Fitting a nanobody to an ester cyclase from Chloroflexota

The site on this Chloroflexota ester cyclase poses a mixed chemical problem. It is built largely from loops and a stretch of helix, with nonpolar side chains lying among polar groups, and a binder must compensate for any hydrogen bonds to water that it displaces.

Target sequence: MNPEHNKAVVRRFYEALDANNADALAELVTADWENVDSALPPLRGPEGARALVASLKTAFPDYATTINLLVAEGDRVASYMTHTGTHTGPFSGLPATGKQATITASAIFTLRDGKISQNKVIFDAVGLFRQLGVIPA

Starting nanobody: EVQLQESGGGLVQAGGSLRLSCAASGSIPDFYYMGWYRQAPGKQREVVAVISKDERPEYVDSVKGRFTISRDNAKNTVYLQMNSLKPEDTAVYYCNVWLSIFSFHTEWGKGTLVTVSS

Backbone model:
């Protein structure tokens, strides 16, 4: 798969997530998809993709992604993102705080046959919890 | 289930000191953070200080240099030494814990009232 096609799949991943489109996200991942996050439990397969959308949009209904950089190499795409949202639902056991947060994250996507087979995600979890007011600023 | 019990509050004159304690009981995991929070009348509850299991403290600016958080991991107890108290420190003080980096405990204790008179 060419690098521009792989980057387009990753853009559609973030678009589906921002749009609260669980079905679209599920179609972009392989049956054996694995989302590995430094701070959140791993998710697997198309049902894991649906769960990702549900959990983020429950906690942050206005969750939005700005892609700052995409770089493709072989079957991988590296992304650097800024995510924004207002914390109006439960998140990782934390009841809604009403606070707005802006965080940065990076992810390495592995693609296979035009679908995403793995995400490795690192995001600023401590920075998020500082902005939500549960860790000092 | 984790249960939290705060103690050590009271009435104190400005410039005085108090030491708060909070014991965690029940089914106790190794807490990632333990912390102190406060709620003044008519205000939202706010963080005061947290301390990691490696005993690294973090404070809000308004209490730096005056308050010291500490923890006793063997007793699952967190302390807040409050020195140079100001009337603005008047609040109900609550402790809480992180069950892991990803999981903040959802149930609060009763808190302990600190009143600082001018």
């Amino acid at each position: 798969m060419n690098p521009e096609h792989n980057k387009a799949v990753v853009r559609r991943f973030y678009e589906a997530l921002d749009a609260n489109n669980a079905d679209a996200l599920a179609e972009l991942v392989t049956a054996d998809w694995e989302n590995v996050d430094s701070a959140l439990p791993p998710l697997r397969g198309p049902e894991g993709a649906r769960a990702l959308v549900a959990s983020l949009k429950t906690a942050f209904p206005d969750y939005a992604t700005t892609i700052n950089l995409l770089v493709a190499e072989g079957d991988r795409v590296a992304s650097y993102m800024t995510h924004t949202g207002t914390h109006t639902g439960p998140f990782s056991g934390l009841p809604a705080t009403g606070k707005q947060a802006t965080i940065t994250a990076s992810a390495i996507f592995t693609l296979r046959d035009g679908k995403i087979s793995q995400n490795k995600v690192i995001f600023d979890a401590v920075g998020l919890f500082r902005q939500l007011g549960v860790i000092p600023a | 289930e984790v249960q939290l019990q705060e103690s050590g509050g009271g009435l104190v004159q400005a410039g005085g000191s108090l030491r708060l304690s909070c014991a965690a009981s029940g089914s106790i995991p190794d807490f990632y953070y333990m912390g102190w929070y406060r709620q003044a009348p008519g205000k939202q509850r706010e963080v005061v200080a947290v301390i990691s299991k490696d005993e690294r403290p973090e404070y809000v600016d308004s209490v730096k240099g005056r308050f010291t958080i500490s923890r006793d991991n063997a007793k699952n107890t967190v302390y807040l030494q409050m020195n140079s108290l100001k009337p603005e420190d008047t609040a109900v003080y609550y402790c809480n814990v992180w069950l892991s980096i990803f999981s903040f405990h959802t149930e609060w204790g009763k808190g302990t009232l600190v009143t600082v008179s001018s």

At the outset, the binder's framework and CDR2 meet the target's Arg130, Val134 and Pro136, while CDR3 reaches toward the target loops around Ala39 and Ser92. Each round alters the template, meaning the best design so far. All structures and outcomes here are model predictions, untested by experiment.

1. Following W98I and F102P, both in CDR3, predicted binding is enhanced. The binder's Ile98 keeps the tryptophan's contacts with target Phe129 and Val134 but lets go of Ile135. Binder position 102 trades contact with target Ala39 and a hydrogen bond to Ser92 for packing against Phe91 and Phe129. The binder's Tyr32 and Tyr33 also reach target Phe129, and binder Ile101 meets target Leu40. Smaller side chains may let the loops close in, though neither substitution can be credited alone. Both enter the template.

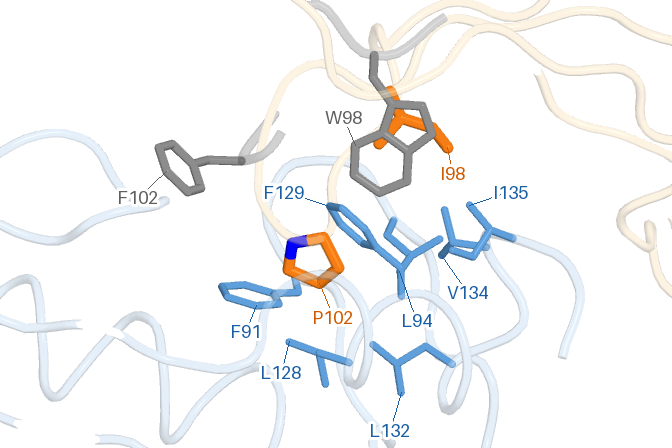
W98I and F102P near target Phe91, Phe129 and Val134, with the old binder laid onto the new pose, old side chains gray, new ones orange and target residues blue. These views use one predicted model apiece and draw its polar contacts as dashes; the text goes by what most predictions agree on, which may be fewer bonds.

2. The takeaway for E58N, in CDR2, is that modelled binding deteriorates. Asparagine still rests against target Pro136, but a neutral amide cannot replace the glutamate's salt bridge to target Arg130, which is probably the main cost. The binder's Tyr32 and Tyr33 also leave target Phe129, while binder Pro102 gains target Ala39. The template keeps Glu58.

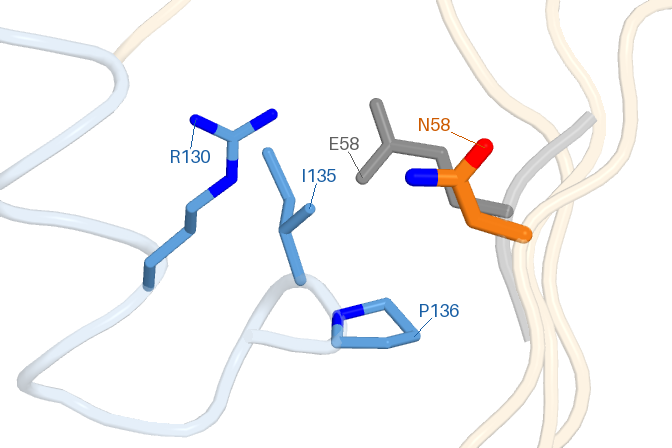
E58N beside target Arg130, Ile135 and Pro136.

3. Bearing V50P in CDR2 and F104S in CDR3, the nanobody is predicted to bind far less strongly. Its Pro50 still meets target Ile135 and Pro136, but its Ser104 exchanges packing on target Leu94 and Val134 for a main-chain hydrogen bond with Gly93. The pose shifts, and binder Val60 leaves target Pro136. Lost nonpolar surface, a proline straining its strand, or both could be responsible. Neither substitution is kept.

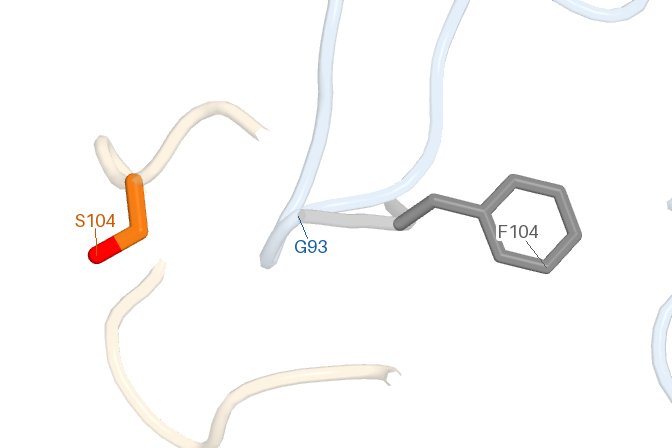
F104S beside target Gly93, with the old binder superposed on the new pose.

4. S103N, in CDR3, seems not to matter for predicted binding. The serine lies against target Ser92, whereas asparagine only grazes that residue and Phe129, and binder Ile101 loses target Leu40. These contacts apparently contribute little in this pose, and the template stands.

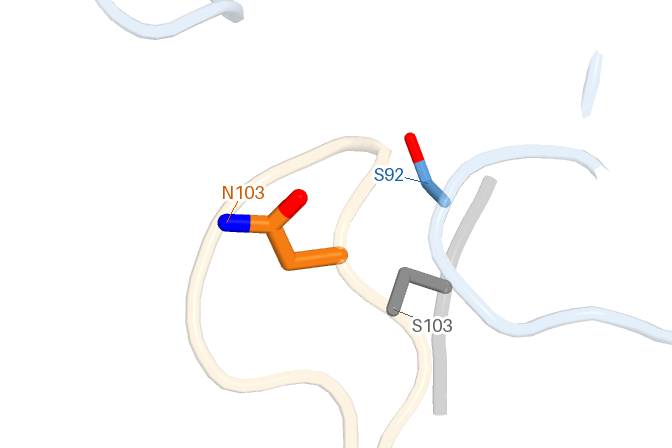
S103N next to target Ser92.

5. Following F104L, computed binding is essentially unaltered. Leucine gives up the ring's packing on target Leu94 and Val134, and its backbone bonds to that of target Ser92. Binder Ile98 gains target Ile135, while the CDR1 tyrosines lose target Phe129 and binder Pro102 loses target Phe91. Gains and losses may roughly cancel. The template retains Phe104.

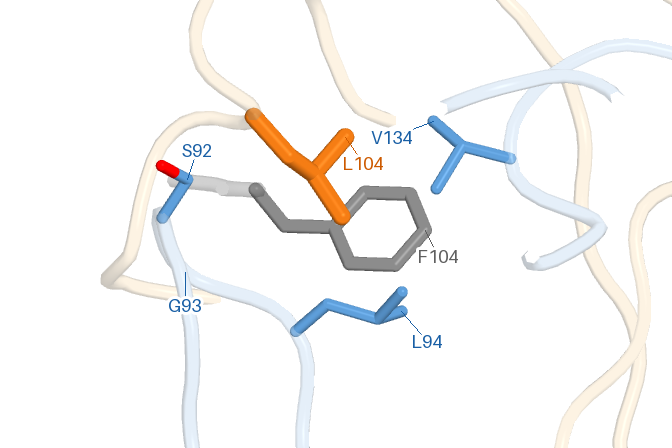
F104L among target Ser92, Gly93, Leu94 and Val134.

6. For I101G with T106F, both in CDR3, the takeaway is that predicted binding improves. The binder's Thr106 only brushes target Gly93, but phenylalanine spreads across target Gly93, Leu94, Phe129 and Val134 and makes a main-chain hydrogen bond with Ser92. Binder Gly101 surrenders the isoleucine's contacts with target Ala39, Leu40, Phe123, Ala125 and Phe129. The pose shifts, bringing binder Tyr32 onto target Ala125 and letting binder Trp108 hydrogen-bond to the target's Gly93 backbone, while binder Phe104 leaves target Leu94. A ring bridging nonpolar residues is a plausible source of the gain, although the glycine's flexibility may contribute. Both substitutions are carried forward.

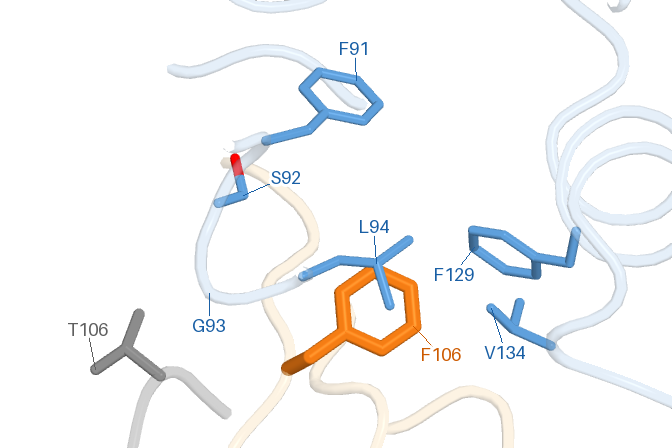
T106F amid target Ser92, Gly93, Leu94, Phe129 and Val134, with the old binder superposed on the new pose.

7. Bearing S103V, the nanobody is expected to bind with about the same strength. In the current pose the serine sits against target Leu40, whereas valine makes only glancing contact with target Leu40, Leu43, Ser55 and Ser92. Its methyl groups seem to find no pocket to fill, and the template is unchanged.

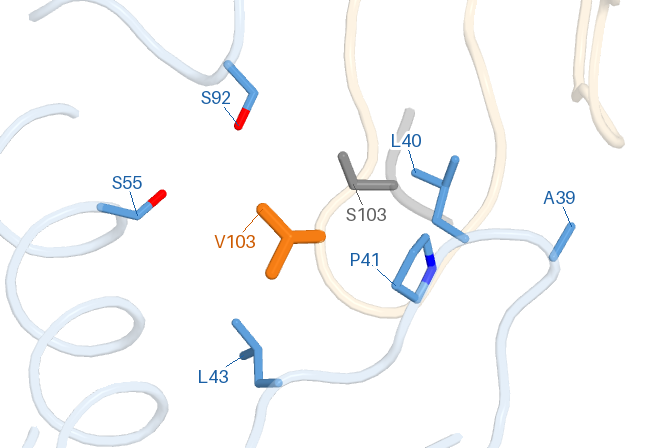
S103V near target Leu40, Leu43, Ser55 and Ser92.

8. F106E seems to hurt binding in the model. Glutamate merely skims target Gly93, losing the ring's nonpolar contacts and the main-chain bond to target Ser92. The pose moves, with binder Tyr37 no longer packing against target Val134 and binder Gly101 gaining a backbone bond to target Ala39. A carboxylate is costly to bury among leucine, phenylalanine and valine, which probably explains the retreat. Phe106 stays in the template.

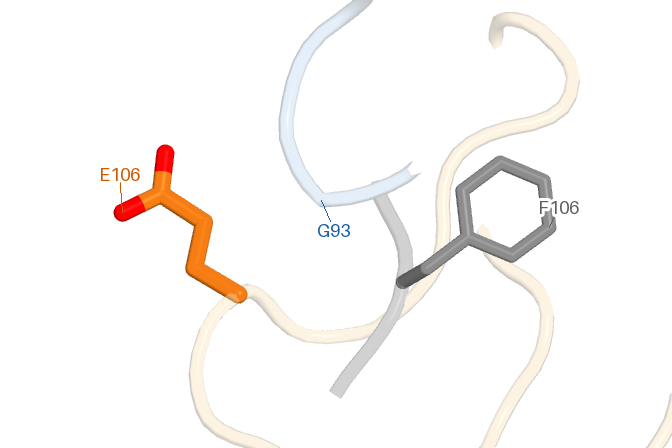
F106E beside target Gly93, with the old binder superposed on the new pose.

9. Following S103V and F106R, predicted binding is sharply reduced. The binder's Val103 scarcely reaches target Ala39, and its Arg106 keeps only a faint contact with target Gly93, forfeiting the ring's packing and the backbone bond. Since S103V alone makes little difference, arginine is the likelier cause, suggesting that this patch suits neither charge. The pair is discarded.

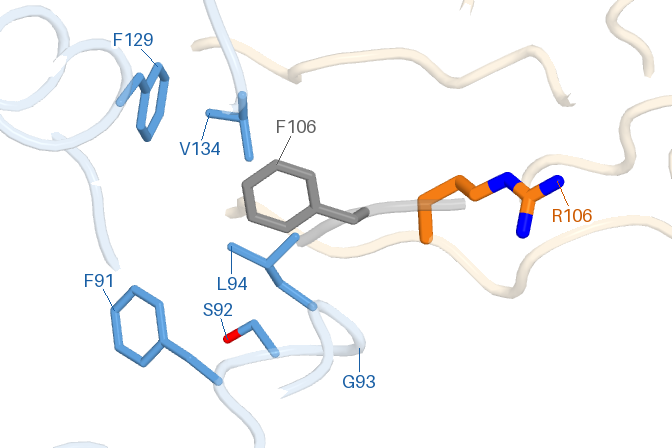
F106R with target Phe91, Gly93, Leu94, Phe129 and Val134.

10. The takeaway for E58K with F106L is that computed binding deteriorates greatly. The binder's Lys58 still touches target Pro136 but replaces the salt bridge with a like charge near target Arg130. Binder Leu106 preserves the bond to target Ser92 and contact with Leu94, yet falls short of Gly93, Phe129 and Val134. Binder Tyr32 also comes off the target helix. Both substitutions could plausibly cost something, but their shares cannot be separated, and neither is kept.

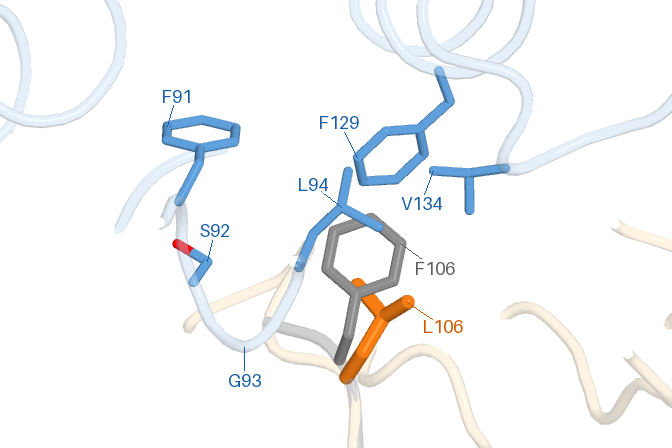
F106L with target Ser92, Leu94, Phe129 and Val134.

11. Bearing F104I, the nanobody is predicted to bind more strongly. By now its Phe104 lies against target Phe91, Phe123 and Phe129. Isoleucine keeps the latter two and the backbone hydrogen bond to target Ser92, adding packing on target Ser38 and Ala39 and a main-chain bond with Ser38. Binder Phe106 takes over target Phe91. The compact, branched side chain may let CDR3 approach the target loop more closely. Leucine was tried here in a different pose, so the two isomers are not directly comparable. Ile104 joins the template.

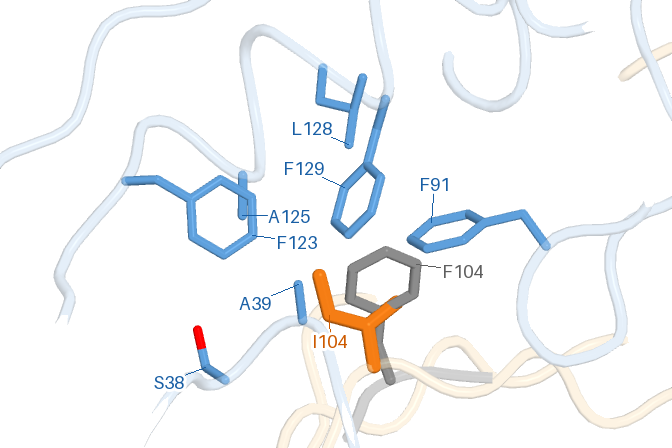
F104I among target Ser38, Ala39, Phe91, Phe123 and Phe129.

12. Y32V, in CDR1, appears to hurt predicted binding. Tyrosine covers Ala125 and Phe129 on the target helix, whereas valine hardly reaches the latter, and the neighbouring binder Tyr33 loses that contact too. Valine is nonpolar but presumably too short to span the gap. The template keeps Tyr32.

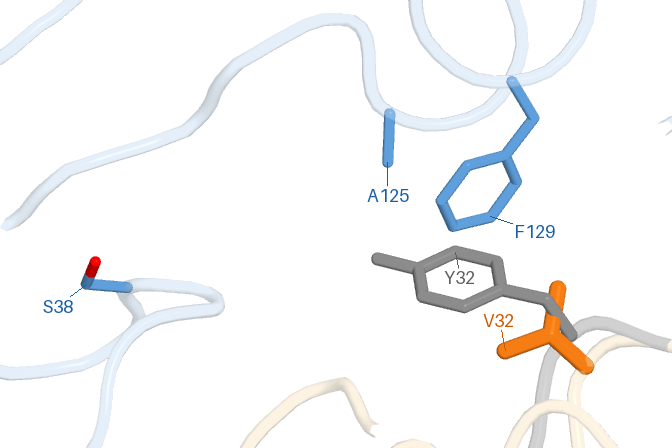
Y32V near target Ser38, Ala125 and Phe129.

13. Following S103G, modelled binding is enhanced. The serine rests on target Leu40 and Pro41, while glycine only brushes the target stretch from Ser38 to Pro41, so the contacts do not explain the gain. Given that asparagine and valine made little difference earlier, glycine may permit a backbone turn that the others disfavor. It is carried forward.

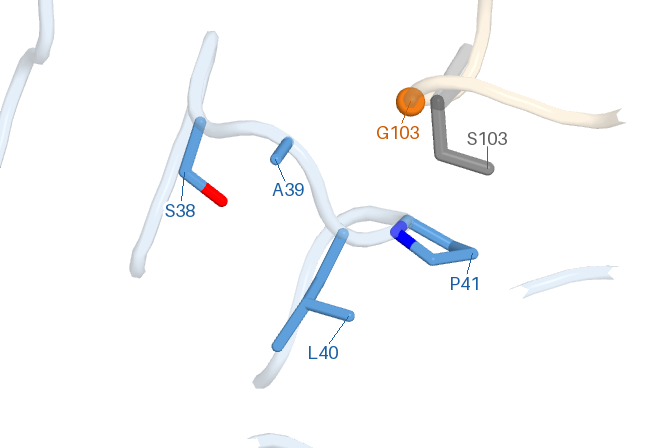
S103G alongside target Ser38, Ala39, Leu40 and Pro41.

14. The takeaway for H105S, in CDR3, is that predicted binding holds steady. Histidine hydrogen-bonds to the backbone of target Ser92, which the new serine only grazes. That bond seems to bring little net benefit, perhaps because water can replace it. His105 remains in the template.

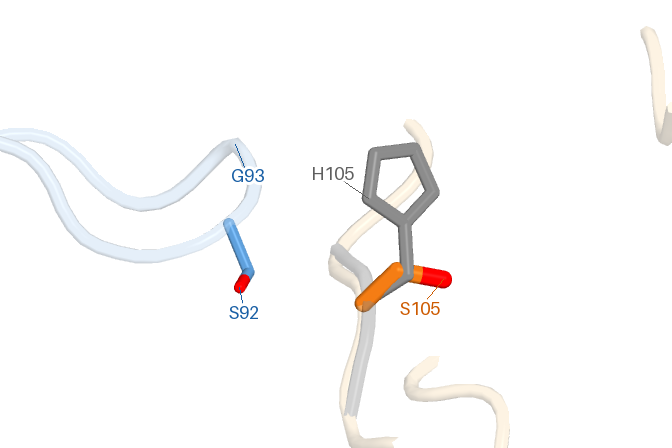
H105S beside target Ser92 and Gly93.

15. Bearing Y32T and Y33V, the nanobody is expected to bind far less strongly. The two CDR1 rings cover target Ala125, Phe129 and Ile135, and neither short replacement holds a lasting contact. Binder Val47, Val60 and Ile98 also lose target Ile135, Pro136 and Phe129, respectively, suggesting that the tyrosines help seat the wider interface. Both substitutions are dropped.

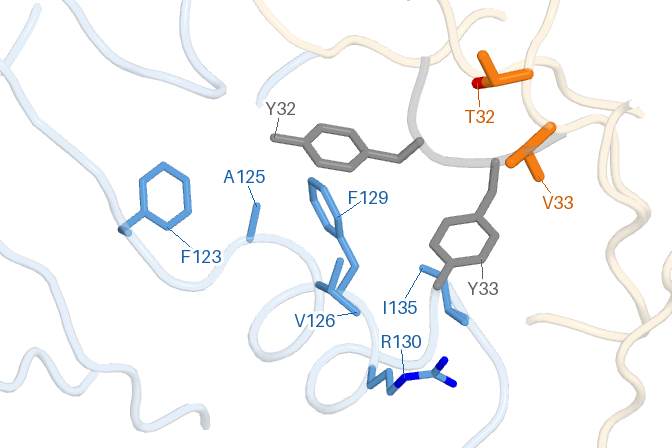
Y32T and Y33V opposite target Ala125, Phe129 and Ile135.

The best design overall is the template from round 13, carrying W98I, I101G, F102P, S103G, F104I and T106F. It is predicted to bind far better than the starting nanobody, and its interface is modelled with confidence.

Final sequence: EVQLQESGGGLVQAGGSLRLSCAASGSIPDFYYMGWYRQAPGKQREVVAVISKDERPEYVDSVKGRFTISRDNAKNTVYLQMNSLKPEDTAVYYCNVILSGPGIHFEWGKGTLVTVSS

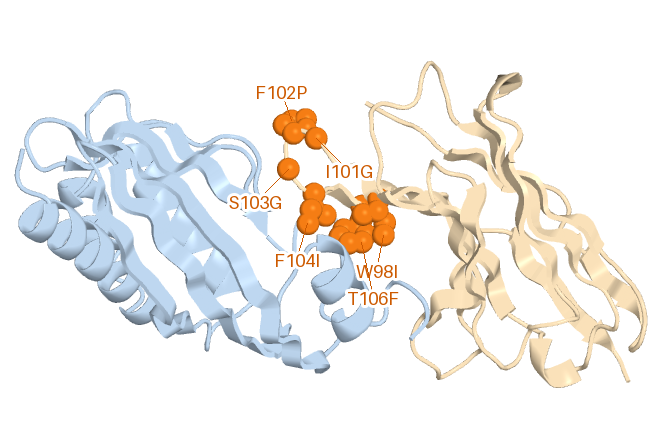
The final complex, with the target pale blue, the binder pale orange and side chains that differ from the start as orange spheres.

The predictions favor a binder that surrounds the target's Phe129 with nonpolar surface. That means tyrosines at binder positions 32 and 33, isoleucines at 98 and 104, and a phenylalanine at 106 that also reaches target Phe91, Leu94 and Val134. They favor a Gly-Pro-Gly turn at binder positions 101 to 103, followed by main chain that hydrogen-bonds to target Ala39 and Ser92. Binder position 105 tolerates serine.

At the other end of the site, the models favor an acidic binder residue at 58 to pair with target Arg130. The binder's Tyr37, Val47, Val50 and Val60 cover target Val134 to Pro136, though none is tested alone. The changes to avoid, by these predictions, are a charge at binder position 106, loss of the acid at 58 and short replacements for the CDR1 rings. Proline at 50, serine at 104 and leucine at 106 are also suspect, but each appears only alongside another substitution.